# Side-chain swaps in a minibinder against a HicB family antitoxin

The target is a HicB family antitoxin of a type II toxin-antitoxin system.

Target sequence: MKKYKIYFRINEYLMINNYEEIKGDLDSRVIAGKDEDDAISKLRKSLERYMKGTETRTYDLEIGSVEER

Starting binder: MSEREYELAEEVVKGIAEMIKKGTSPKEAKEYIRKKAEENGIKVNTLIFLASTYAVEKAKEVKENPEEYNAYKREFYFLKKVRKQ

Predicted complex (target, then binder):
Amino acid sequence: MKKYKIYFRINEYLMINNYEEIKGDLDSRVIAGKDEDDAISKLRKSLERYMKGTETRTYDLEIGSVEER
Amino acid sequence: MSEREYELAEEVVKGIAEMIKKGTSPKEAKEYIRKKAEENGIKVNTLIFLASTYAVEKAKEVKENPEEYNAYKREFYFLKKVRKQ
């Protein structure tokens, strides 16, 4: 297993009175994985609880760069 | 975001704004970004990420000006389409 530092942005889309607001929070996390794709998959799973949408809020995860550590 | 990355992201977003005006397809825009990424020794998806980060941060800064805010939103959404190419 190797360690990867993954830089990412959680995008939030908020609908307020027919007006859409966007926000993008940058973050990074070190994740262990067999390879880059495995580490990204584990990151997505770990973030699922924070990305649950509502009628007015939706989320997606955008991966930026990955550094082997 | 480093100063170099910020300057490159700004350049790309300005180019994207012009491409949107001209009706450039997301596929053609991705080729532009791929060339820029290659010239700077980074991956294309990393540069798309930097550009979209710049766009969403600028949208936040200009939120009180609807015309500017909506322009950065268009660039942000266009870059999402570019990434999917």

All structures and binding outcomes here are computed predictions, with no experiment behind them.

## S52->H + E57->L

Predicted affinity falls sharply with S52->H + E57->L, so the starting binder remains the template, the best design so far. In binder helix 3, S52 hydrogen-bonds to target R9 and E62, whereas histidine keeps only E62. L57 loses a marginal contact with target L26, and binder T53 and V56 also lose packing.

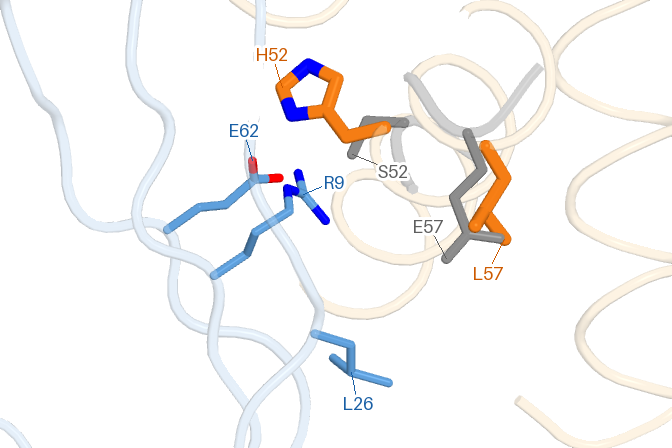
S52->H + E57->L near target R9, L26 and E62, with old side chains gray, new ones orange and target residues blue. These views use one predicted model apiece and draw its polar contacts as dashes; the text follows the consensus of the predictions, so the two can differ.

## K63->R + F76->H

Modelled binding moves far downward after K63->R + F76->H. Arginine preserves the binder loop's salt bridge to target E21. In helix 4, H76 gains a hydrogen bond to target Y13 but loses N11, while binder K80 gives up its own bond to Y13. Neither swap can be blamed alone.

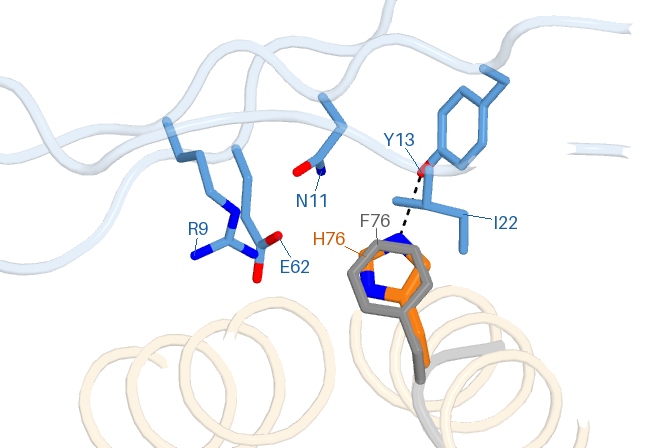
F76->H near target N11, Y13 and I22.

## F49->L

Predicted binding is impaired under F49->L. From helix 3, F49 lies against target F8, R9, L26, E62, I63 and G64. Leucine keeps most of these but trades I63 for Y7, and binder K43 and R83 lose their salt bridges. A flat ring may cover this patch better than a branched chain.

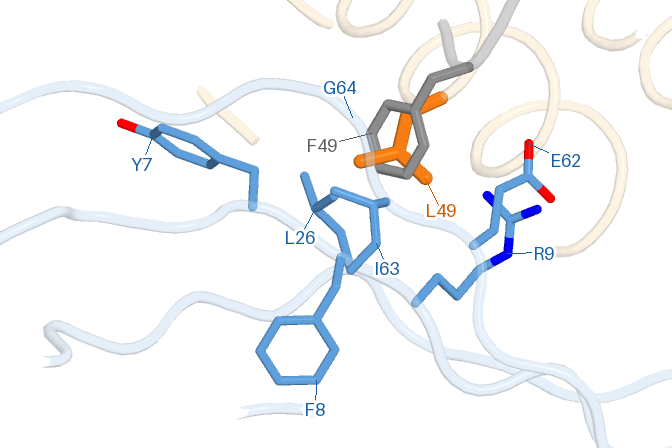
F49->L among target Y7, F8, R9, L26 and I63.

## V56->Y

Modelling suggests that V56->Y costs the binder much of its affinity. V56, in helix 3, rests against target I22, K23 and G24. The variant cannot be placed reliably on the target, possibly because tyrosine is too bulky for this close approach.

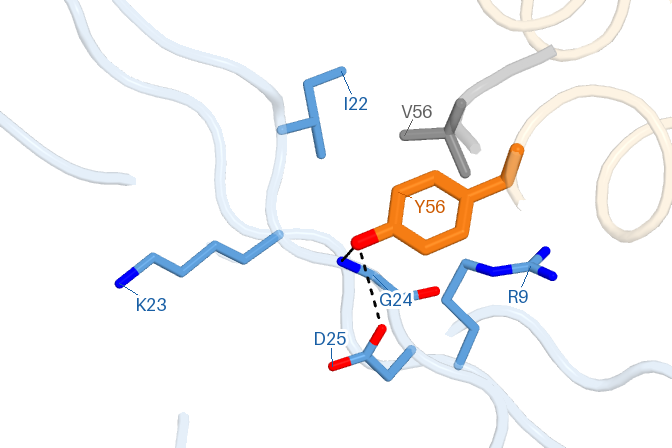
V56->Y beside target I22, K23 and G24.

## P66->R

P66->R appears to leave predicted affinity higher, and this variant becomes the template. Neither residue makes a persistent target contact from this helix 4 position, so the contacts do not explain the gain.

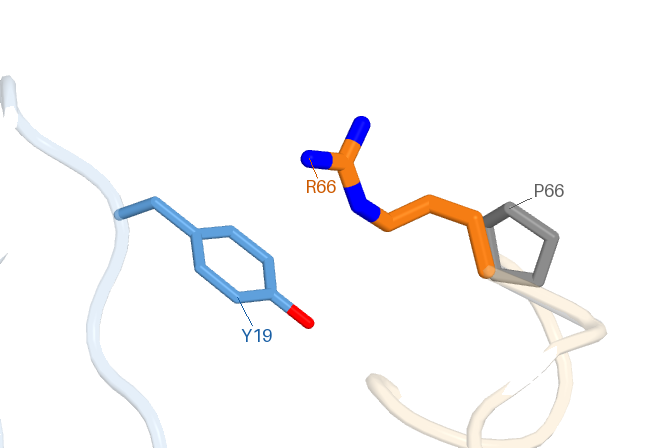
P66->R near target Y19.

## R83->F

For R83->F, computed affinity is far down on the new template. R83, in helix 4, forms a salt bridge with target E62 and a hydrogen bond to the I63 backbone. Phenylalanine can supply neither and finds no lasting contact, while binder T46 and F49 also lose hydrogen bonds.

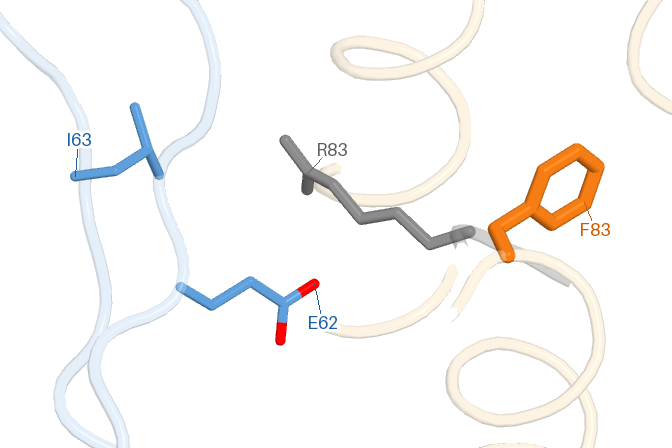
R83->F near target E62 and I63.

## S52->P + F76->Y

After S52->P + F76->Y, modelled binding drops steeply. No dependable complex emerges to show what becomes of the contacts. Proline lacks the hydroxyl that bonds to target R9 and E62 and may distort helix 3, though the added hydroxyl at binder position 76 could also contribute.

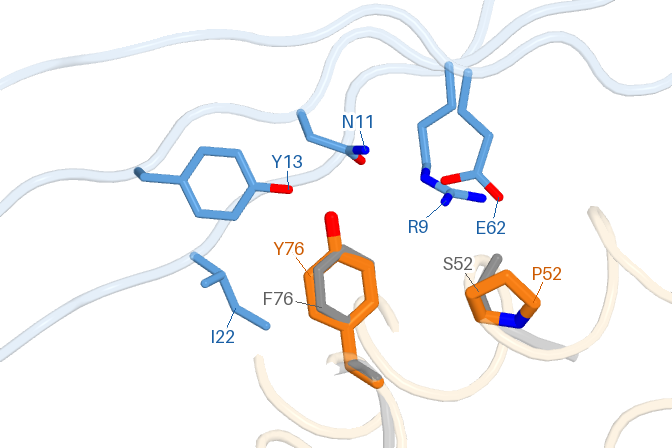
S52->P + F76->Y laid onto the template's pose, with target R9, Y13, I22 and E62.

## K73->L

Binding under K73->L is predicted to be severely impaired. Both side chains reach target I22 from helix 4, but only lysine hydrogen-bonds to the E20 backbone. Nonpolar contact alone seems insufficient here.

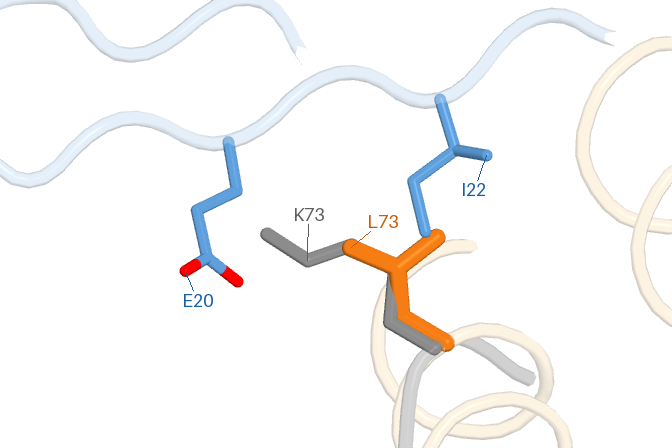
K73->L beside target E20 and I22.

## Y69->F

The model suggests that the binder loses affinity with Y69->F. Y69, in helix 4, leans on target Y19 and hydrogen-bonds to the I22 backbone. Phenylalanine merely grazes target Y19, E20 and E21, which suggests that the hydroxyl also holds the ring in place.

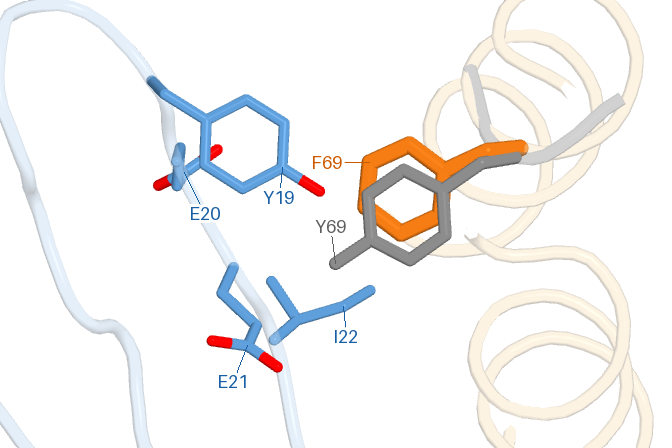
Y69->F near target Y19, E20, E21 and I22.

## E57->L + K63->S

With E57->L + K63->S, predicted binding persists about unchanged, and the template stays. L57 only brushes target G24, and S63 drops the salt bridge to target E21. That bridge looks dispensable, unless the two swaps offset each other.

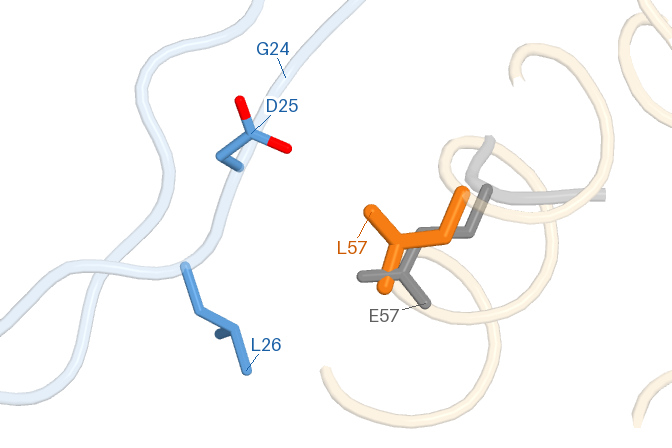
E57->L near target G24, D25 and L26.

## F49->I + R66->Q

F49->I + R66->Q appears to leave computed affinity much lower. The binder's position becomes uncertain. Isoleucine, branched close to the backbone, may fit poorly where F49 spreads across the target strands, but the variant also removes the favorable R66.

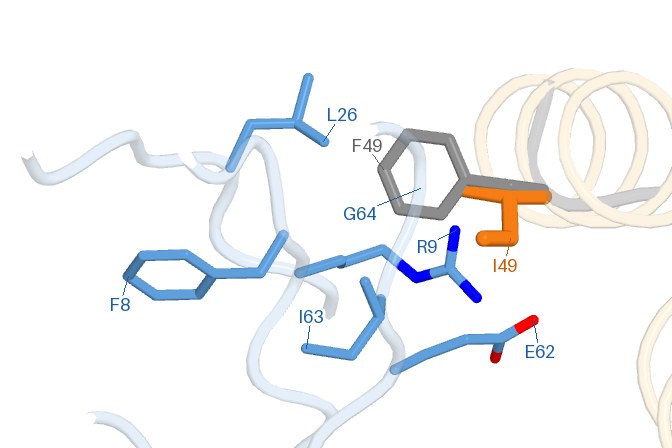
F49->I overlaid on the template's pose, with target F8, R9, L26 and I63.

## F76->L

Predicted affinity is sharply down for F76->L. The template's ring contacts target N11, Y13 and I22, whereas the variant has no trustworthy bound arrangement. Leucine is also hydrophobic, so the ring's size and shape probably matter.

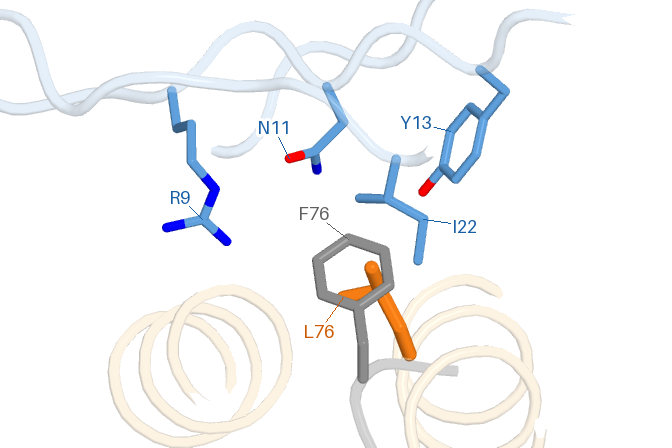
F76->L beside target N11, Y13 and I22.

## S52->N

In the model, S52->N moves binding far downward. Like histidine earlier, asparagine keeps the hydrogen bond to target E62 and loses the one to R9. Binder T46, F49 and T53 also lose contacts, and new salt bridges from K60 and K80 do not compensate. A larger side chain may unseat helix 3.

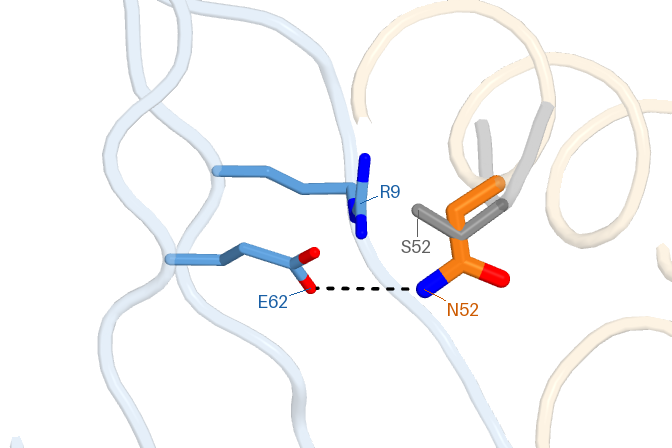
S52->N with target R9 and E62.

## F49->Y + K80->R

Expected binding is heavily impaired under F49->Y + K80->R. No reliable placement is found, so the cause is unresolved. The added hydroxyl may crowd the site around binder F49, or arginine may disturb the links from K80, in helix 4, to target Y13 and D60.

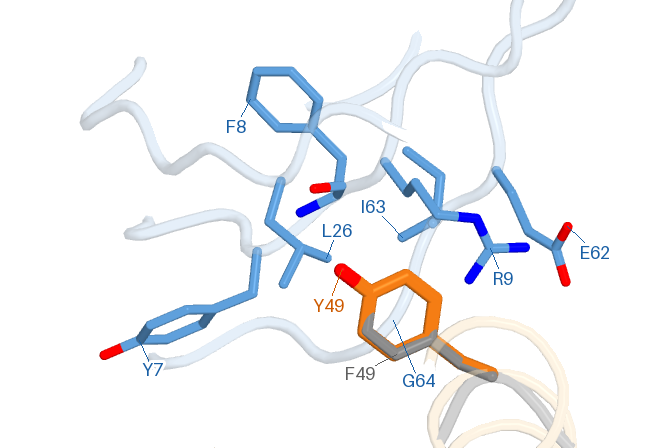
F49->Y laid onto the template's pose, with target F8, R9, L26 and G64.

## Y69->L + K73->R

Modelling points to a large loss of affinity upon Y69->L + K73->R. L69 still touches target Y19, and R73 forms a salt bridge with target E20. However, the hydrogen bonds to the target backbone at I22 and E20 disappear, as does the packing of binder V56. The charge pair seems a poor substitute.

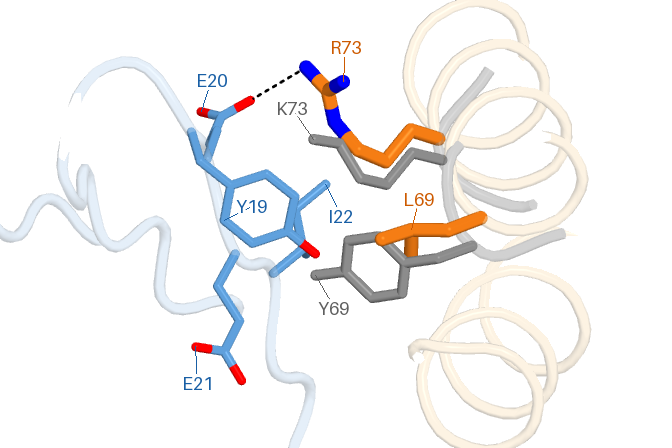
Y69->L + K73->R near target Y19, E20 and I22.

## K63->I + R66->Y

With K63->I + R66->Y, predicted binding deteriorates greatly. The variant, which lacks both R66 and the lysine that pairs with target E21, has no well-defined docking. Losing that pair was tolerated earlier, so suspicion falls on Y66 or on isoleucine's fit in the loop.

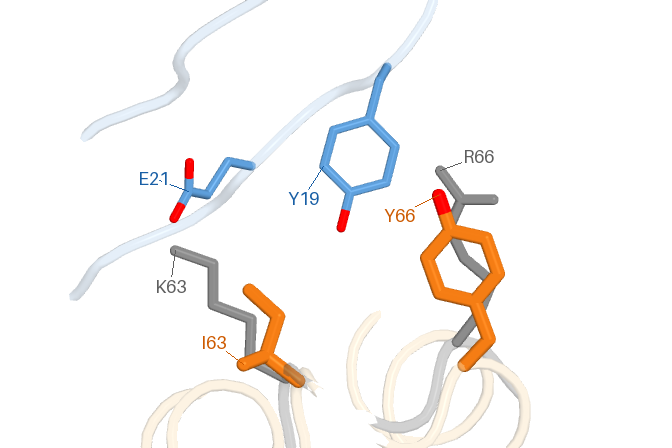
K63->I + R66->Y overlaid on the template's pose, with target Y19 and E21.

## Y77->T

Y77->T appears to leave modelled affinity far lower. From helix 4, Y77 sits against target Y13 and I22 and hydrogen-bonds to E20. Threonine keeps none of these contacts, probably because it is too short.

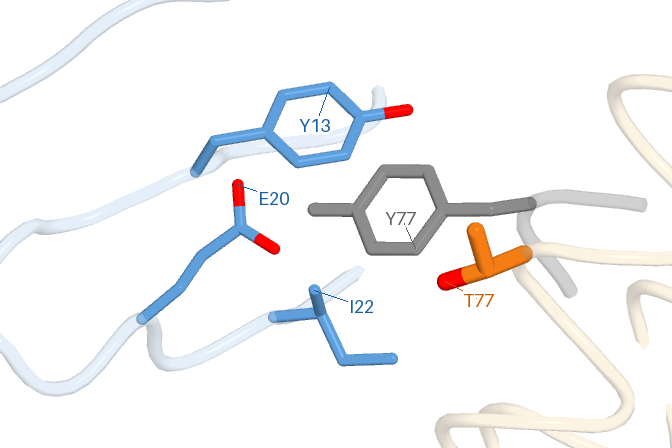
Y77->T near target Y13, E20 and I22.

## V56->L + N70->D

Predicted affinity is up with V56->L + N70->D, and both swaps join the template. L56 keeps target I22 and G24 and trades K23 for R9. In helix 4, D70 touches and hydrogen-bonds to target Y19, where N70 had no stable partner. Either swap may account for the gain, which comes despite losses that include the bond from binder S52 to target E62.

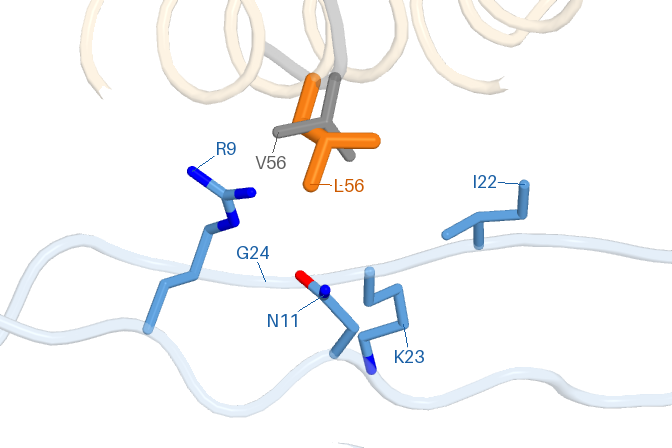
V56->L among target R9, I22, K23 and G24.

## V56->L + P66->R + N70->D

The best design overall carries these three swaps and is predicted to bind far better than the starting binder. Its interface is modelled with confidence, and binder R66 now rests against target Y19.

Final binder: MSEREYELAEEVVKGIAEMIKKGTSPKEAKEYIRKKAEENGIKVNTLIFLASTYALEKAKEVKENREEYDAYKREFYFLKKVRKQ

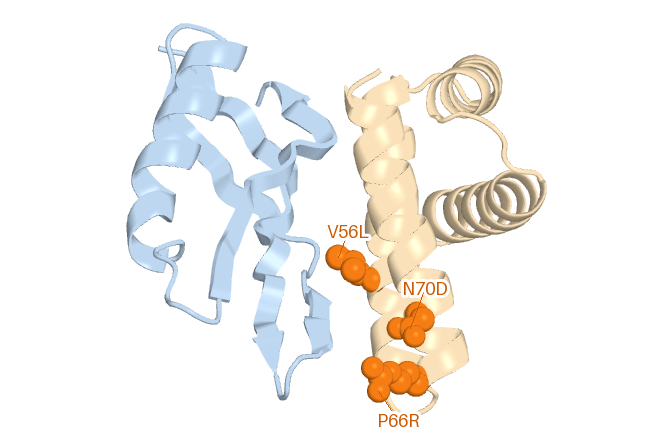
The final complex, with the target pale blue, the binder pale orange and the side chains changed from the start as orange spheres.

## What the predictions favor

The predictions favor aromatic residues on binder helices 3 and 4, laid against the target's strands. F49 covers the patch around target F8, R9 and L26, while F76 and Y77 meet target Y13 and I22. Binder position 56 suits a moderate aliphatic side chain, with leucine favored alongside D70, and position 66 does better with arginine than proline.

The preferred polar contacts are specific. The binder's small S52 bonds to target R9, and its Y69 and K73 bond to the target backbone at I22 and E20. Binder R83 engages target E62 and the I63 backbone. Binder K80 retains a salt bridge to target D60, though it is never swapped alone, and the K63 bridge appears less important.

The models argue against replacing the interface rings with smaller side chains, enlarging S52, putting tyrosine at position 56, or removing the groups that hydrogen-bond to the target backbone.